Antibody Fv design against a cytoplasmic protein

The target, a cytoplasmic protein or possibly one domain of it: MKKILLVAFQGQPMCFIHVLLNGLELKTAGHECKIIIEGEATTLIPEIIKESHFLHGLYNQVKEAGLIEGVCKACSMKMQVFEQIEKTGLPLLDDMSGHPGMVKYIEKGFEIVNF

The starting Fv, numbered sequentially along each chain: VH: EVQLVESGGGLVQPGGSLRLSCAASGFTFGDSSMNWVRQAPGKGLEWVGEIMSKSMYYTTHYAESVKGRFTISRDDSKNSLYLQMNSLKTEDTAVYYCARIDRDFFGEPSEDYKEHPWGQGTTVTVSS VL: DIVMTQTPLSLSVTPGQPASISCKSSQSLLYSDLYSQLNWVLQKPGQSPQRLIYEVKKLDSGVPDRFSGSGSGTDFTLKISRVEAEDVGVYYCMQALFHITFGQGTKLEIK

A model of the two together, with the target as the first chain:
Amino acid sequence: MKKILLVAFQGQPMCFIHVLLNGLELKTAGHECKIIIEGEATTLIPEIIKESHFLHGLYNQVKEAGLIEGVCKACSMKMQVFEQIEKTGLPLLDDMSGHPGMVKYIEKGFEIVNF
Amino acid sequence: EVQLVESGGGLVQPGGSLRLSCAASGFTFGDSSMNWVRQAPGKGLEWVGEIMSKSMYYTTHYAESVKGRFTISRDDSKNSLYLQMNSLKTEDTAVYYCARIDRDFFGEPSEDYKEHPWGQGTTVTVSS
Amino acid sequence: DIVMTQTPLSLSVTPGQPASISCKSSQSLLYSDLYSQLNWVLQKPGQSPQRLIYEVKKLDSGVPDRFSGSGSGTDFTLKISRVEAEDVGVYYCMQALFHITFGQGTKLEIK
Repeated sequence: MKKILLVAFQGQPMCFIHVLLNGLELKTAGHECKIIIEGEATTLIPEIIKESHFLHGLYNQVKEAGLIEGVCKACSMKMQVFEQIEKTGLPLLDDMSGHPGMVKYIEKGFEIVNF
Repeated sequence: EVQLVESGGGLVQPGGSLRLSCAASGFTFGDSSMNWVRQAPGKGLEWVGEIMSKSMYYTTHYAESVKGRFTISRDDSKNSLYLQMNSLKTEDTAVYYCARIDRDFFGEPSEDYKEHPWGQGTTVTVSS
Repeated sequence: DIVMTQTPLSLSVTPGQPASISCKSSQSLLYSDLYSQLNWVLQKPGQSPQRLIYEVKKLDSGVPDRFSGSGSGTDFTLKISRVEAEDVGVYYCMQALFHITFGQGTKLEIK
């Protein structure tokens, strides 16, 4: 059993779909998976929560599976999507100067994979 | 050869229900995102909804005009796609096509060359 | 929903002459830096629709090379370099980044 932290950084739907699919695949294979959304990927969240987005259903499955650890607070502010993300109820992570810190995951045995 | 064949159309009264079927052959149905598209008499094409492949976790999406009334399902063991239509309205009168429309980019380049067929359509008429 | 606007809605073309159809989306269709989720569908008289072009410019199997697609983001064009009688029908642009939507259709006729 492995522990994997998937970090979604890029704001392109093409990149983000791989984060969602790998998250579900890891869970199905019996591994522990957490997803952190930061950088330009924070800009995708306001679009993907709309039912009209083609990733909406897949995103909801990932969310309902409890895989989303949270969203970078500082990145969401910089990308001017903070209010939209705050309304989602997703955790806003800020424990390292407004960003999600990686040390706590490393100490829990997570391997970190960036997209 | 590659084929999609719709069935189950007919005349139904407003408020009624109807179930359409689409039989697929000649391609790997289980790897495909399947769609229903309709065309009212003398009008353009209108997307009804989709059900994605098993690898996309059978994700479904529906047009706002049918959401809550129509349900798309599939049976990969029978290479079959279904559309359950409830609470039918006169505005639902159309020819209904099933079609393969894949829209993720992560597929193999060979997926770009696979046939994306449309069926011949089945007619649904909703009138009193 | 994404509105797809086609211009013109009707074309009458002399055989052998070029034709051009514009399609504009109400939002960007960029899937990545290089690719937009824009397809062209042709419905010939009395037939079911068929895919003609996918990912803006990629011709489907069996489509003659006198057809070409171009554009990115929000503005797209379908061109036929020399119109033939078999090209008559209704051409739809179709976006697939969101809930799928079609343009109004452009009817191509031979003059």

None of these antibodies has been made or assayed; their structures and binding effects are all computed.

The first trial is heavy Tyr57Met, in CDR-H2. The tyrosine lies against target Leu21, Leu24 and Gln61, and its backbone hydrogen-bonds to that glutamine. Predicted affinity decreases. The variant cannot be placed reliably on the target, but a broad ring probably covers these helical leucines better than a thin, flexible methionine can.

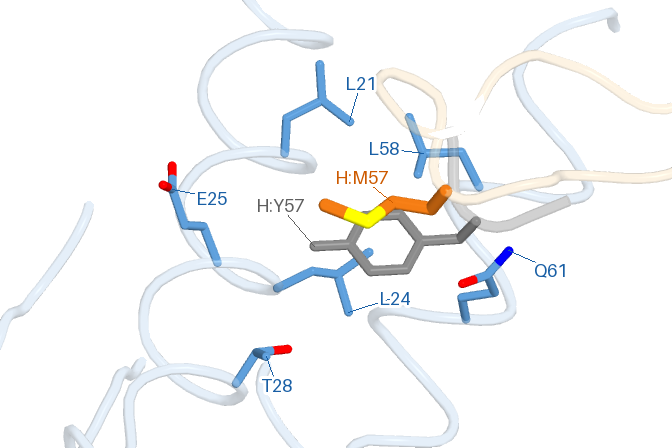
Heavy Tyr57Met, with the old side chain gray, the new one orange, and target residues including Leu21, Leu24 and Gln61 blue. Here and below, any dashes link polar atoms that lie close in one sampled model; a bond that most other predictions lack is treated as absent in the text.

Again from the start, the second trial makes light Asp33Asn/His99Phe. Light Asp33 hydrogen-bonds to target Gln12. Light His99 rests on target Glu51 and Ser52, bonding to the backbone of the first and pairing main chains with the second. The combination is predicted to be strongly deleterious, and no dependable binding mode emerges. Phenylalanine cannot make histidine's side-chain hydrogen bond, though either swap could be responsible.

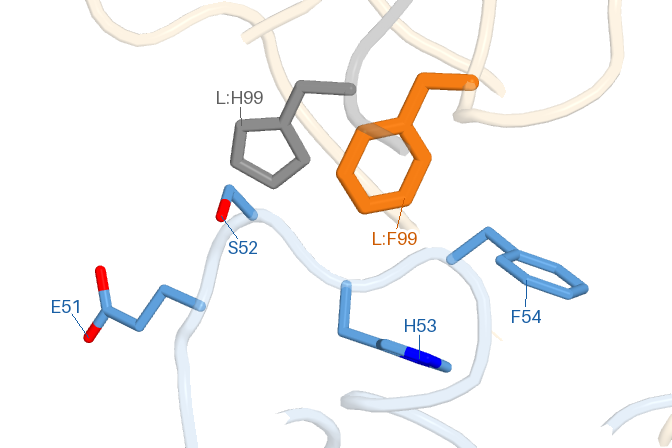
Light His99Phe beside target Glu51, Ser52, His53 and Phe54.

The third trial combines heavy Arg103Ile with light Tyr31Leu/Ser32Asp/His99Ser. Heavy Arg103 leans on target Phe54. Light Tyr31 touches target Pro13, Met14 and Phe54 and shares a backbone hydrogen bond with Met14. Light Ser32 also meets that methionine, while light His99 holds target Glu51 and Ser52. Together the swaps are predicted to diminish binding. The resulting complex is too uncertain to show which change matters.

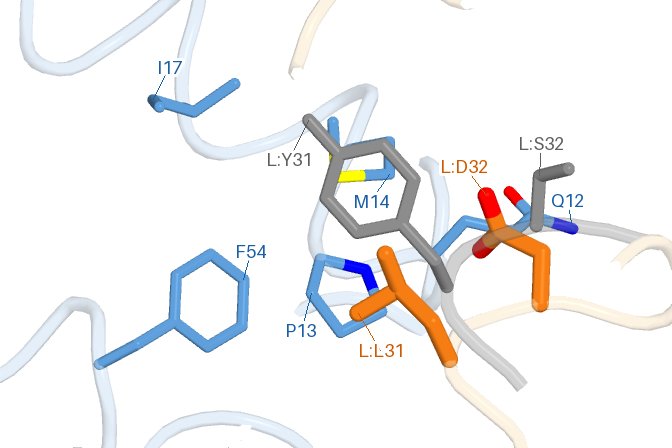
Light Tyr31Leu/Ser32Asp near target Gln12, Pro13, Met14 and Phe54.

In the fourth trial, light Tyr31Asn alone replaces the CDR-L1 ring that spans target Pro13, Met14 and Phe54. Predicted affinity decreases, and the new contacts cannot be read with confidence. A small polar amide is presumably a poor partner for three nonpolar side chains.

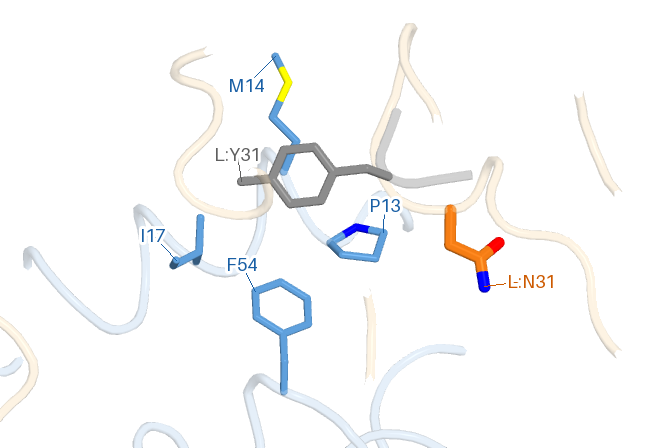
Light Tyr31Asn laid onto the earlier pose, with target Pro13, Met14, Ile17 and Phe54.

The fifth trial, light Ala96Gly, removes a CDR-L3 methyl group from a residue that only grazes target Phe54. The swap is predicted to boost binding, and this becomes the best design so far. Glycine grazes the same ring, so contacts do not explain the gain. Its backbone freedom may help the neighbouring loop residues settle against the target.

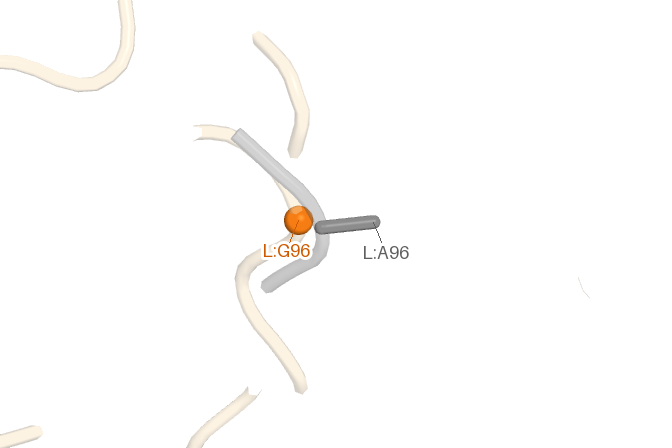
Light Ala96Gly, with no target residue close enough to draw.

On that background, the sixth trial makes heavy Arg103Leu and light Tyr31Glu/Leu97Met/Phe98Tyr. Heavy Arg103, light Tyr31 and light Leu97 all touch target Phe54, the leucine adding a main-chain hydrogen bond, and light Phe98 covers target Ser52 and His53. Predicted affinity decreases sharply. There is no trustworthy pose, but changing so much around one aromatic ring, and putting a charge beside it, plausibly disrupts its packing.

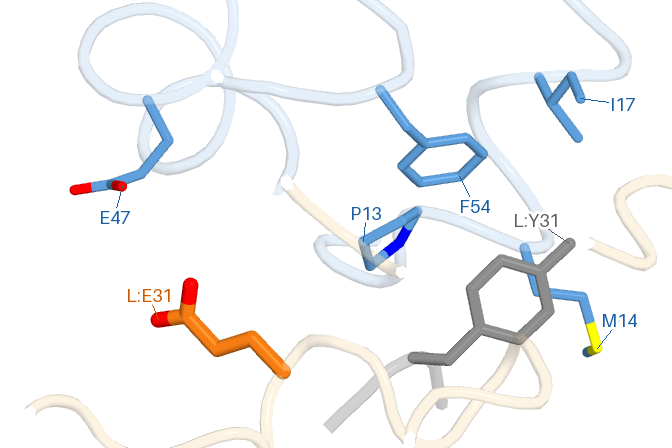
Light Tyr31Glu laid onto the earlier pose, with target Pro13, Met14, Glu47 and Phe54.

The seventh trial isolates light Tyr31Leu, at the ring contacting target Pro13, Met14 and Phe54. It is predicted to be deleterious. Leucine still reaches target Met14 and Phe54 but loses Pro13 and the backbone bond, and light Ser32 and Asp33 let go of target Met14 and Gln12. New contacts, from heavy Thr59 to target Gln61 and heavy Phe105 to target Phe54, do not compensate. Hydrophobicity alone seems insufficient here: tyrosine's shape may position this whole stretch of CDR-L1.

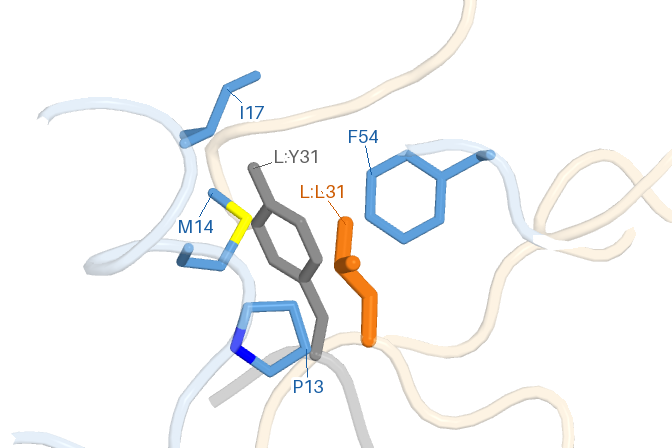
Light Tyr31Leu with target Pro13, Met14, Ile17 and Phe54.

Heavy Ser55Thr/Asp104Ala/Phe106Tyr and light Asp33Glu make up the eighth trial. The heavy residues only brush the target, respectively at Leu21, at Ile17 and Phe54, and at Met14, whereas light Asp33 bonds to target Gln12 through both side chain and backbone. The set is predicted to diminish binding. Heavy Tyr106 now sits against target Met14, but light Glu33 scarcely reaches target Gln12. The longer acid may spoil the hydrogen-bond geometry, although its effect is not isolated.

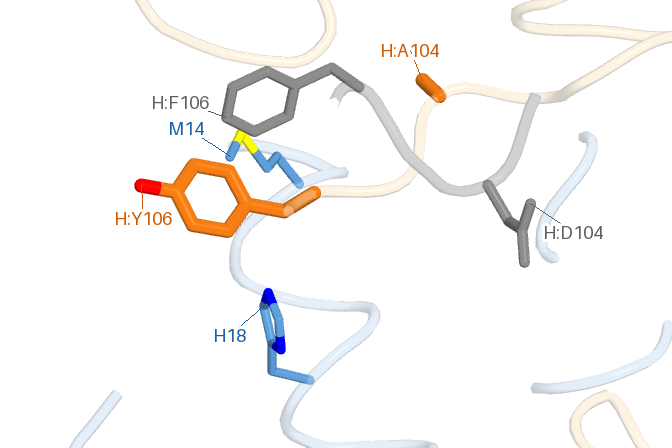
Heavy Asp104Ala/Phe106Tyr near target Met14 and His18, with the old binder laid onto the new pose.

The ninth trial is light Leu30Ile/His99Gly. The leucine skims target Pro13, and the histidine packs and hydrogen-bonds along target Glu51 and Ser52. A large decrease in predicted affinity follows, leaving the binding mode unclear. A second glycine in CDR-L3 might make the loop too mobile to pair with the target backbone, though the isoleucine could contribute.

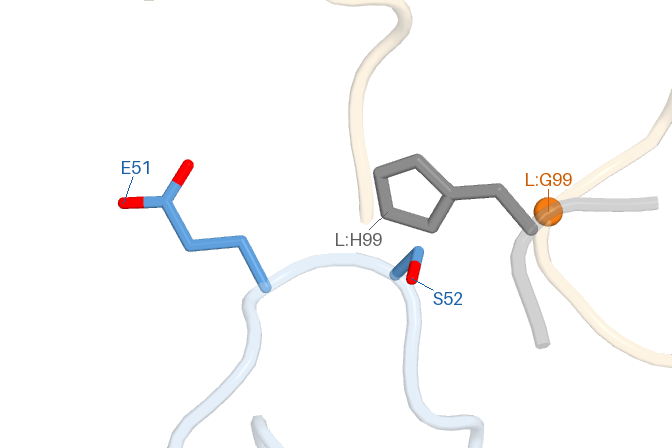
Light His99Gly beside target Glu51 and Ser52.

The tenth trial makes light Gln27Gly/Tyr31Asn/Leu97Gln/Phe98Leu. Light Gln27 is in marginal contact with target Glu47, light Tyr31 and Leu97 flank target Phe54, and light Phe98 lies over target Ser52 and His53. These swaps are predicted to diminish binding greatly. With no reliable complex to inspect, one can only infer that polar amides suit the surroundings of target Phe54 poorly, in line with light Tyr31Asn alone.

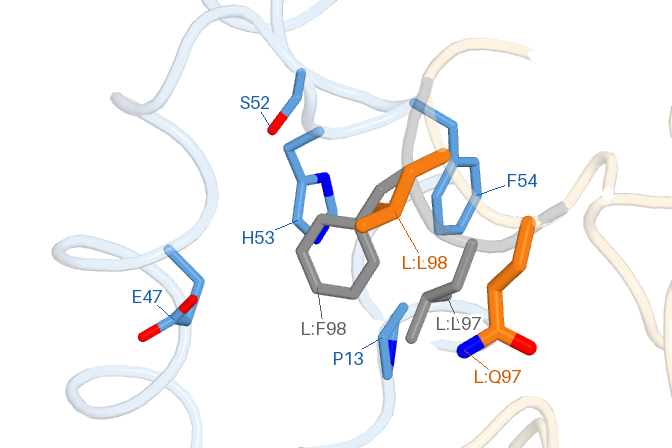
Light Leu97Gln/Phe98Leu with target Ser52, His53 and Phe54.

Light Phe98Tyr, the eleventh trial, adds a hydroxyl to the ring covering target Ser52 and His53. The swap is predicted to be neutral and is not kept. Tyrosine preserves the packing and gains a hydrogen bond to target Glu47. That bond may simply repay the cost of taking both groups out of water.

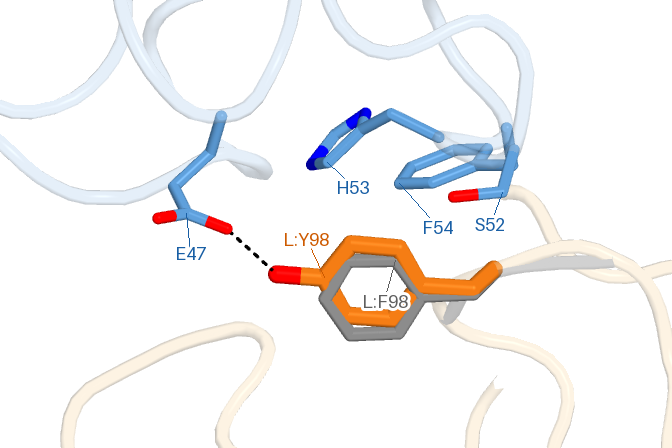
Light Phe98Tyr with target Glu47, Ser52, His53 and Phe54.

The twelfth trial changes only the CDR-H3 arginine that leans on target Phe54, with heavy Arg103Leu. Predicted affinity decreases steeply, and the antibody no longer finds a convincing pose. Arginine can reach far and lay its flat, charged end against an aromatic ring. Leucine lacks both the reach and the charge, as does the isoleucine tried earlier, which may explain the loss.

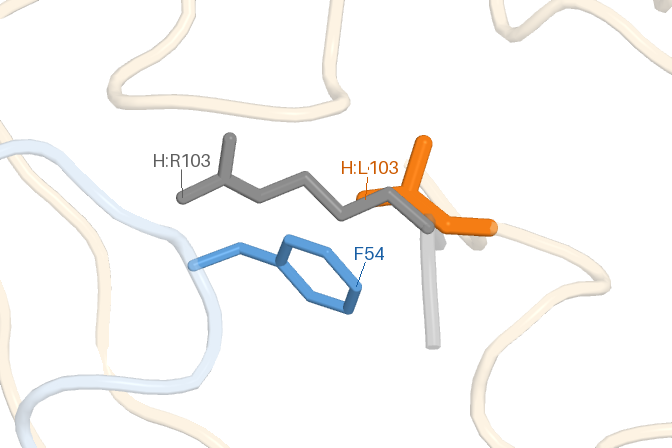
Heavy Arg103Leu beside target Phe54.

The thirteenth trial pairs heavy Phe105Leu with light Ser32Asp. In the best design so far, the phenylalanine has no persistent target contact and the serine touches target Met14. Predicted affinity is essentially unchanged, so the pair is not carried forward. Heavy Leu105 meets target Ile17 and Phe54, light Asp32 bonds to the backbone of target Met14, and heavy Thr59 bonds to target Gln61. However, light Tyr31 and Asp33 lose their backbone bonds, and the tyrosine leaves target Pro13. Gains and losses appear to cancel.

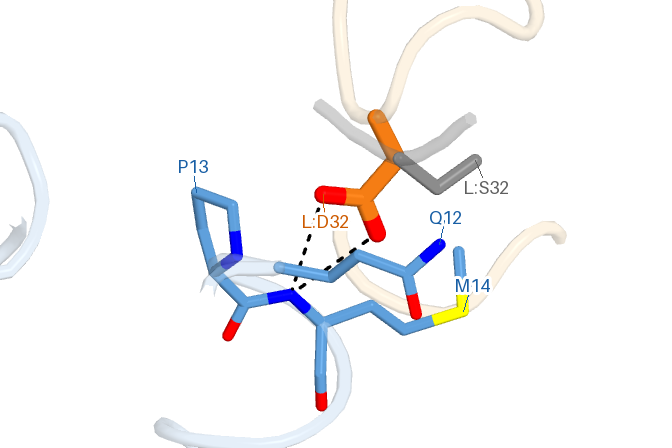
Light Ser32Asp with target Gln12, Pro13 and Met14.

In the fourteenth trial, heavy Met56Ile joins light Tyr31Thr/Phe98Tyr/His99Leu. The methionine nestles among target Ile17, Leu21 and Leu58. Light Tyr31 spans target Pro13, Met14 and Phe54, and light Phe98 and His99 line the target loop from Glu51 to His53. The combination is predicted to be highly deleterious and yields no credible pose. Since light Phe98Tyr is neutral alone, suspicion falls on the other swaps, including another loss of the CDR-L1 ring.

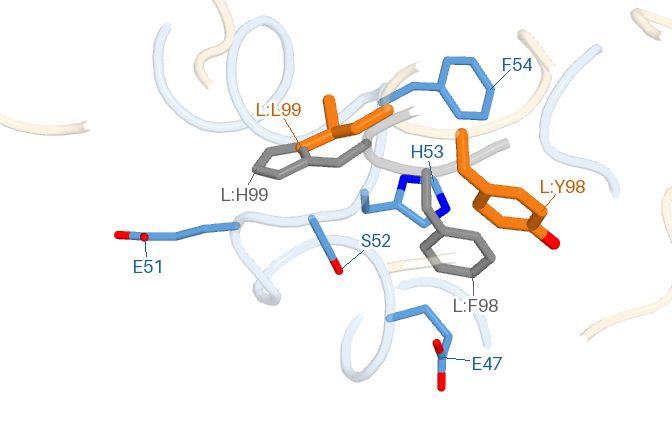
Light Phe98Tyr/His99Leu near target Glu47, Glu51, Ser52 and His53.

The fifteenth trial makes heavy Phe105Leu and light Leu34Asp/Phe98Tyr/His99Ser. Neither heavy Phe105 nor light Leu34 touches the target consistently, while light Phe98 and His99 run along target Glu51, Ser52 and His53. Predicted affinity increases, and all four swaps enter the best design so far. Light Tyr98 again bonds to target Glu47. Light Ser99 gives up target Glu51 but keeps the main-chain bond to target Ser52, and the other two positions still make no lasting contact. Backbone pairing may therefore matter more than the histidine ring, but no single swap can take the credit.

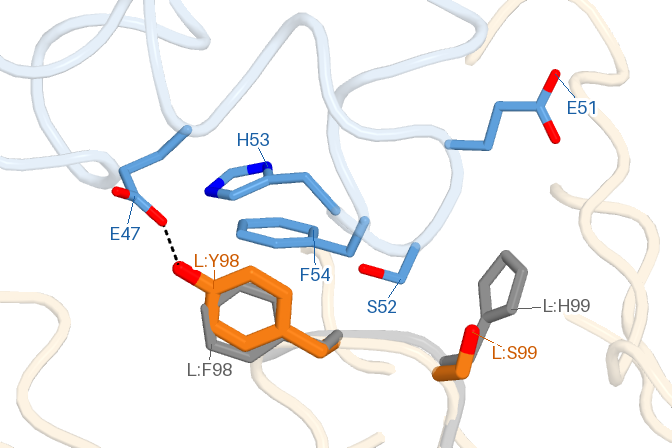
Light Phe98Tyr/His99Ser near target Glu47, Glu51, Ser52 and His53.

From there, the sixteenth trial makes heavy Gly30Ser/Ser55Arg. The CDR-H1 glycine has no stable target contact, and the CDR-H2 serine just brushes target Leu21. The pair is predicted to be beneficial and is kept. Contacts at both positions stay as they were and offer no explanation. An effect on loop shape, or a longer-range attraction between arginine and the target's acidic residues, is possible but speculative.

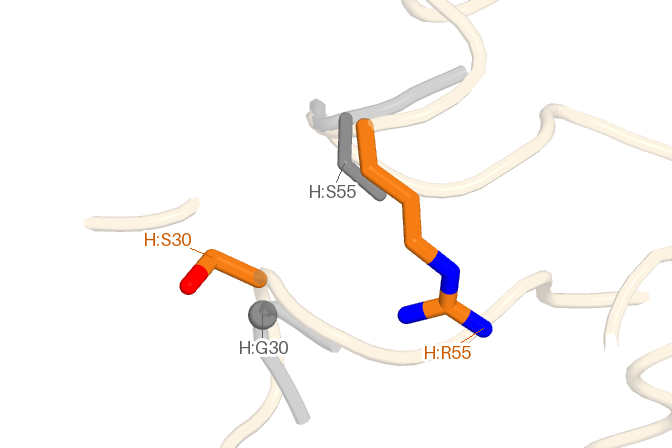
Heavy Gly30Ser/Ser55Arg, with no target residue close enough to draw.

The seventeenth trial is light Ser32Asp/Ile100Arg. The serine rests on target Met14, and the CDR-L3 isoleucine makes no regular contact with the target. The swaps are predicted to diminish binding severely. Light Asp32 trades target Met14 for a hydrogen bond to Gln12, while light Arg100 gains no partner. Target Met14 also loses heavy Phe106 and its backbone bond with light Tyr31, although the heavy chain picks up contacts at target Leu21, His53 and Phe54. Because light Ser32Asp is tolerated in the thirteenth trial, the arginine may be distorting CDR-L3, but the backgrounds differ.

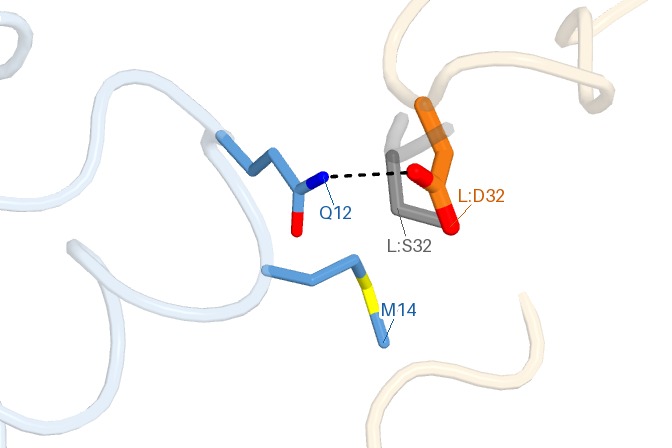
Light Ser32Asp beside target Gln12 and Met14.

The best design overall comes from the sixteenth trial and carries heavy Gly30Ser/Ser55Arg/Phe105Leu and light Leu34Asp/Ala96Gly/Phe98Tyr/His99Ser. Its predicted affinity is far above that of the start, and its interface is modelled with moderate confidence.

Its sequence: VH: EVQLVESGGGLVQPGGSLRLSCAASGFTFSDSSMNWVRQAPGKGLEWVGEIMSKRMYYTTHYAESVKGRFTISRDDSKNSLYLQMNSLKTEDTAVYYCARIDRDLFGEPSEDYKEHPWGQGTTVTVSS VL: DIVMTQTPLSLSVTPGQPASISCKSSQSLLYSDDYSQLNWVLQKPGQSPQRLIYEVKKLDSGVPDRFSGSGSGTDFTLKISRVEAEDVGVYYCMQGLYSITFGQGTKLEIK

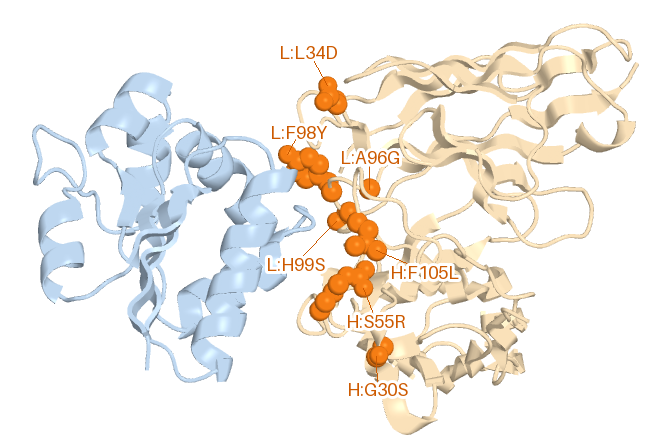
The final complex, with the target pale blue, the binder pale orange, and side chains that differ from the start as orange spheres.

The predictions favor a binder that surrounds target Phe54, here with heavy Met52, His61 and Arg103 and light Leu97. Single swaps give the clearest preferences: a long, charged arginine at heavy 103, a tyrosine at light 31 against target Pro13 and Met14, and a tyrosine at heavy 57 over the target's helical leucines. Heavy Met56 and Phe106 extend the nonpolar cover, while light Asp33 bonds to target Gln12 and heavy Lys67 forms a salt bridge with target Glu51.

In CDR-L3, they favor glycine at light 96, an aromatic ring at light 98, and intact main-chain bonds from light 97 and 99 to target Phe54 and Ser52. Histidine or serine can serve at light 99. Phenylalanine, leucine and glycine there, like arginine at light 100, appear only in combinations predicted to bind much more weakly. Above all, the predictions argue against smaller or nonaromatic replacements for light Tyr31 and heavy Tyr57, and against a short hydrophobic side chain in place of heavy Arg103.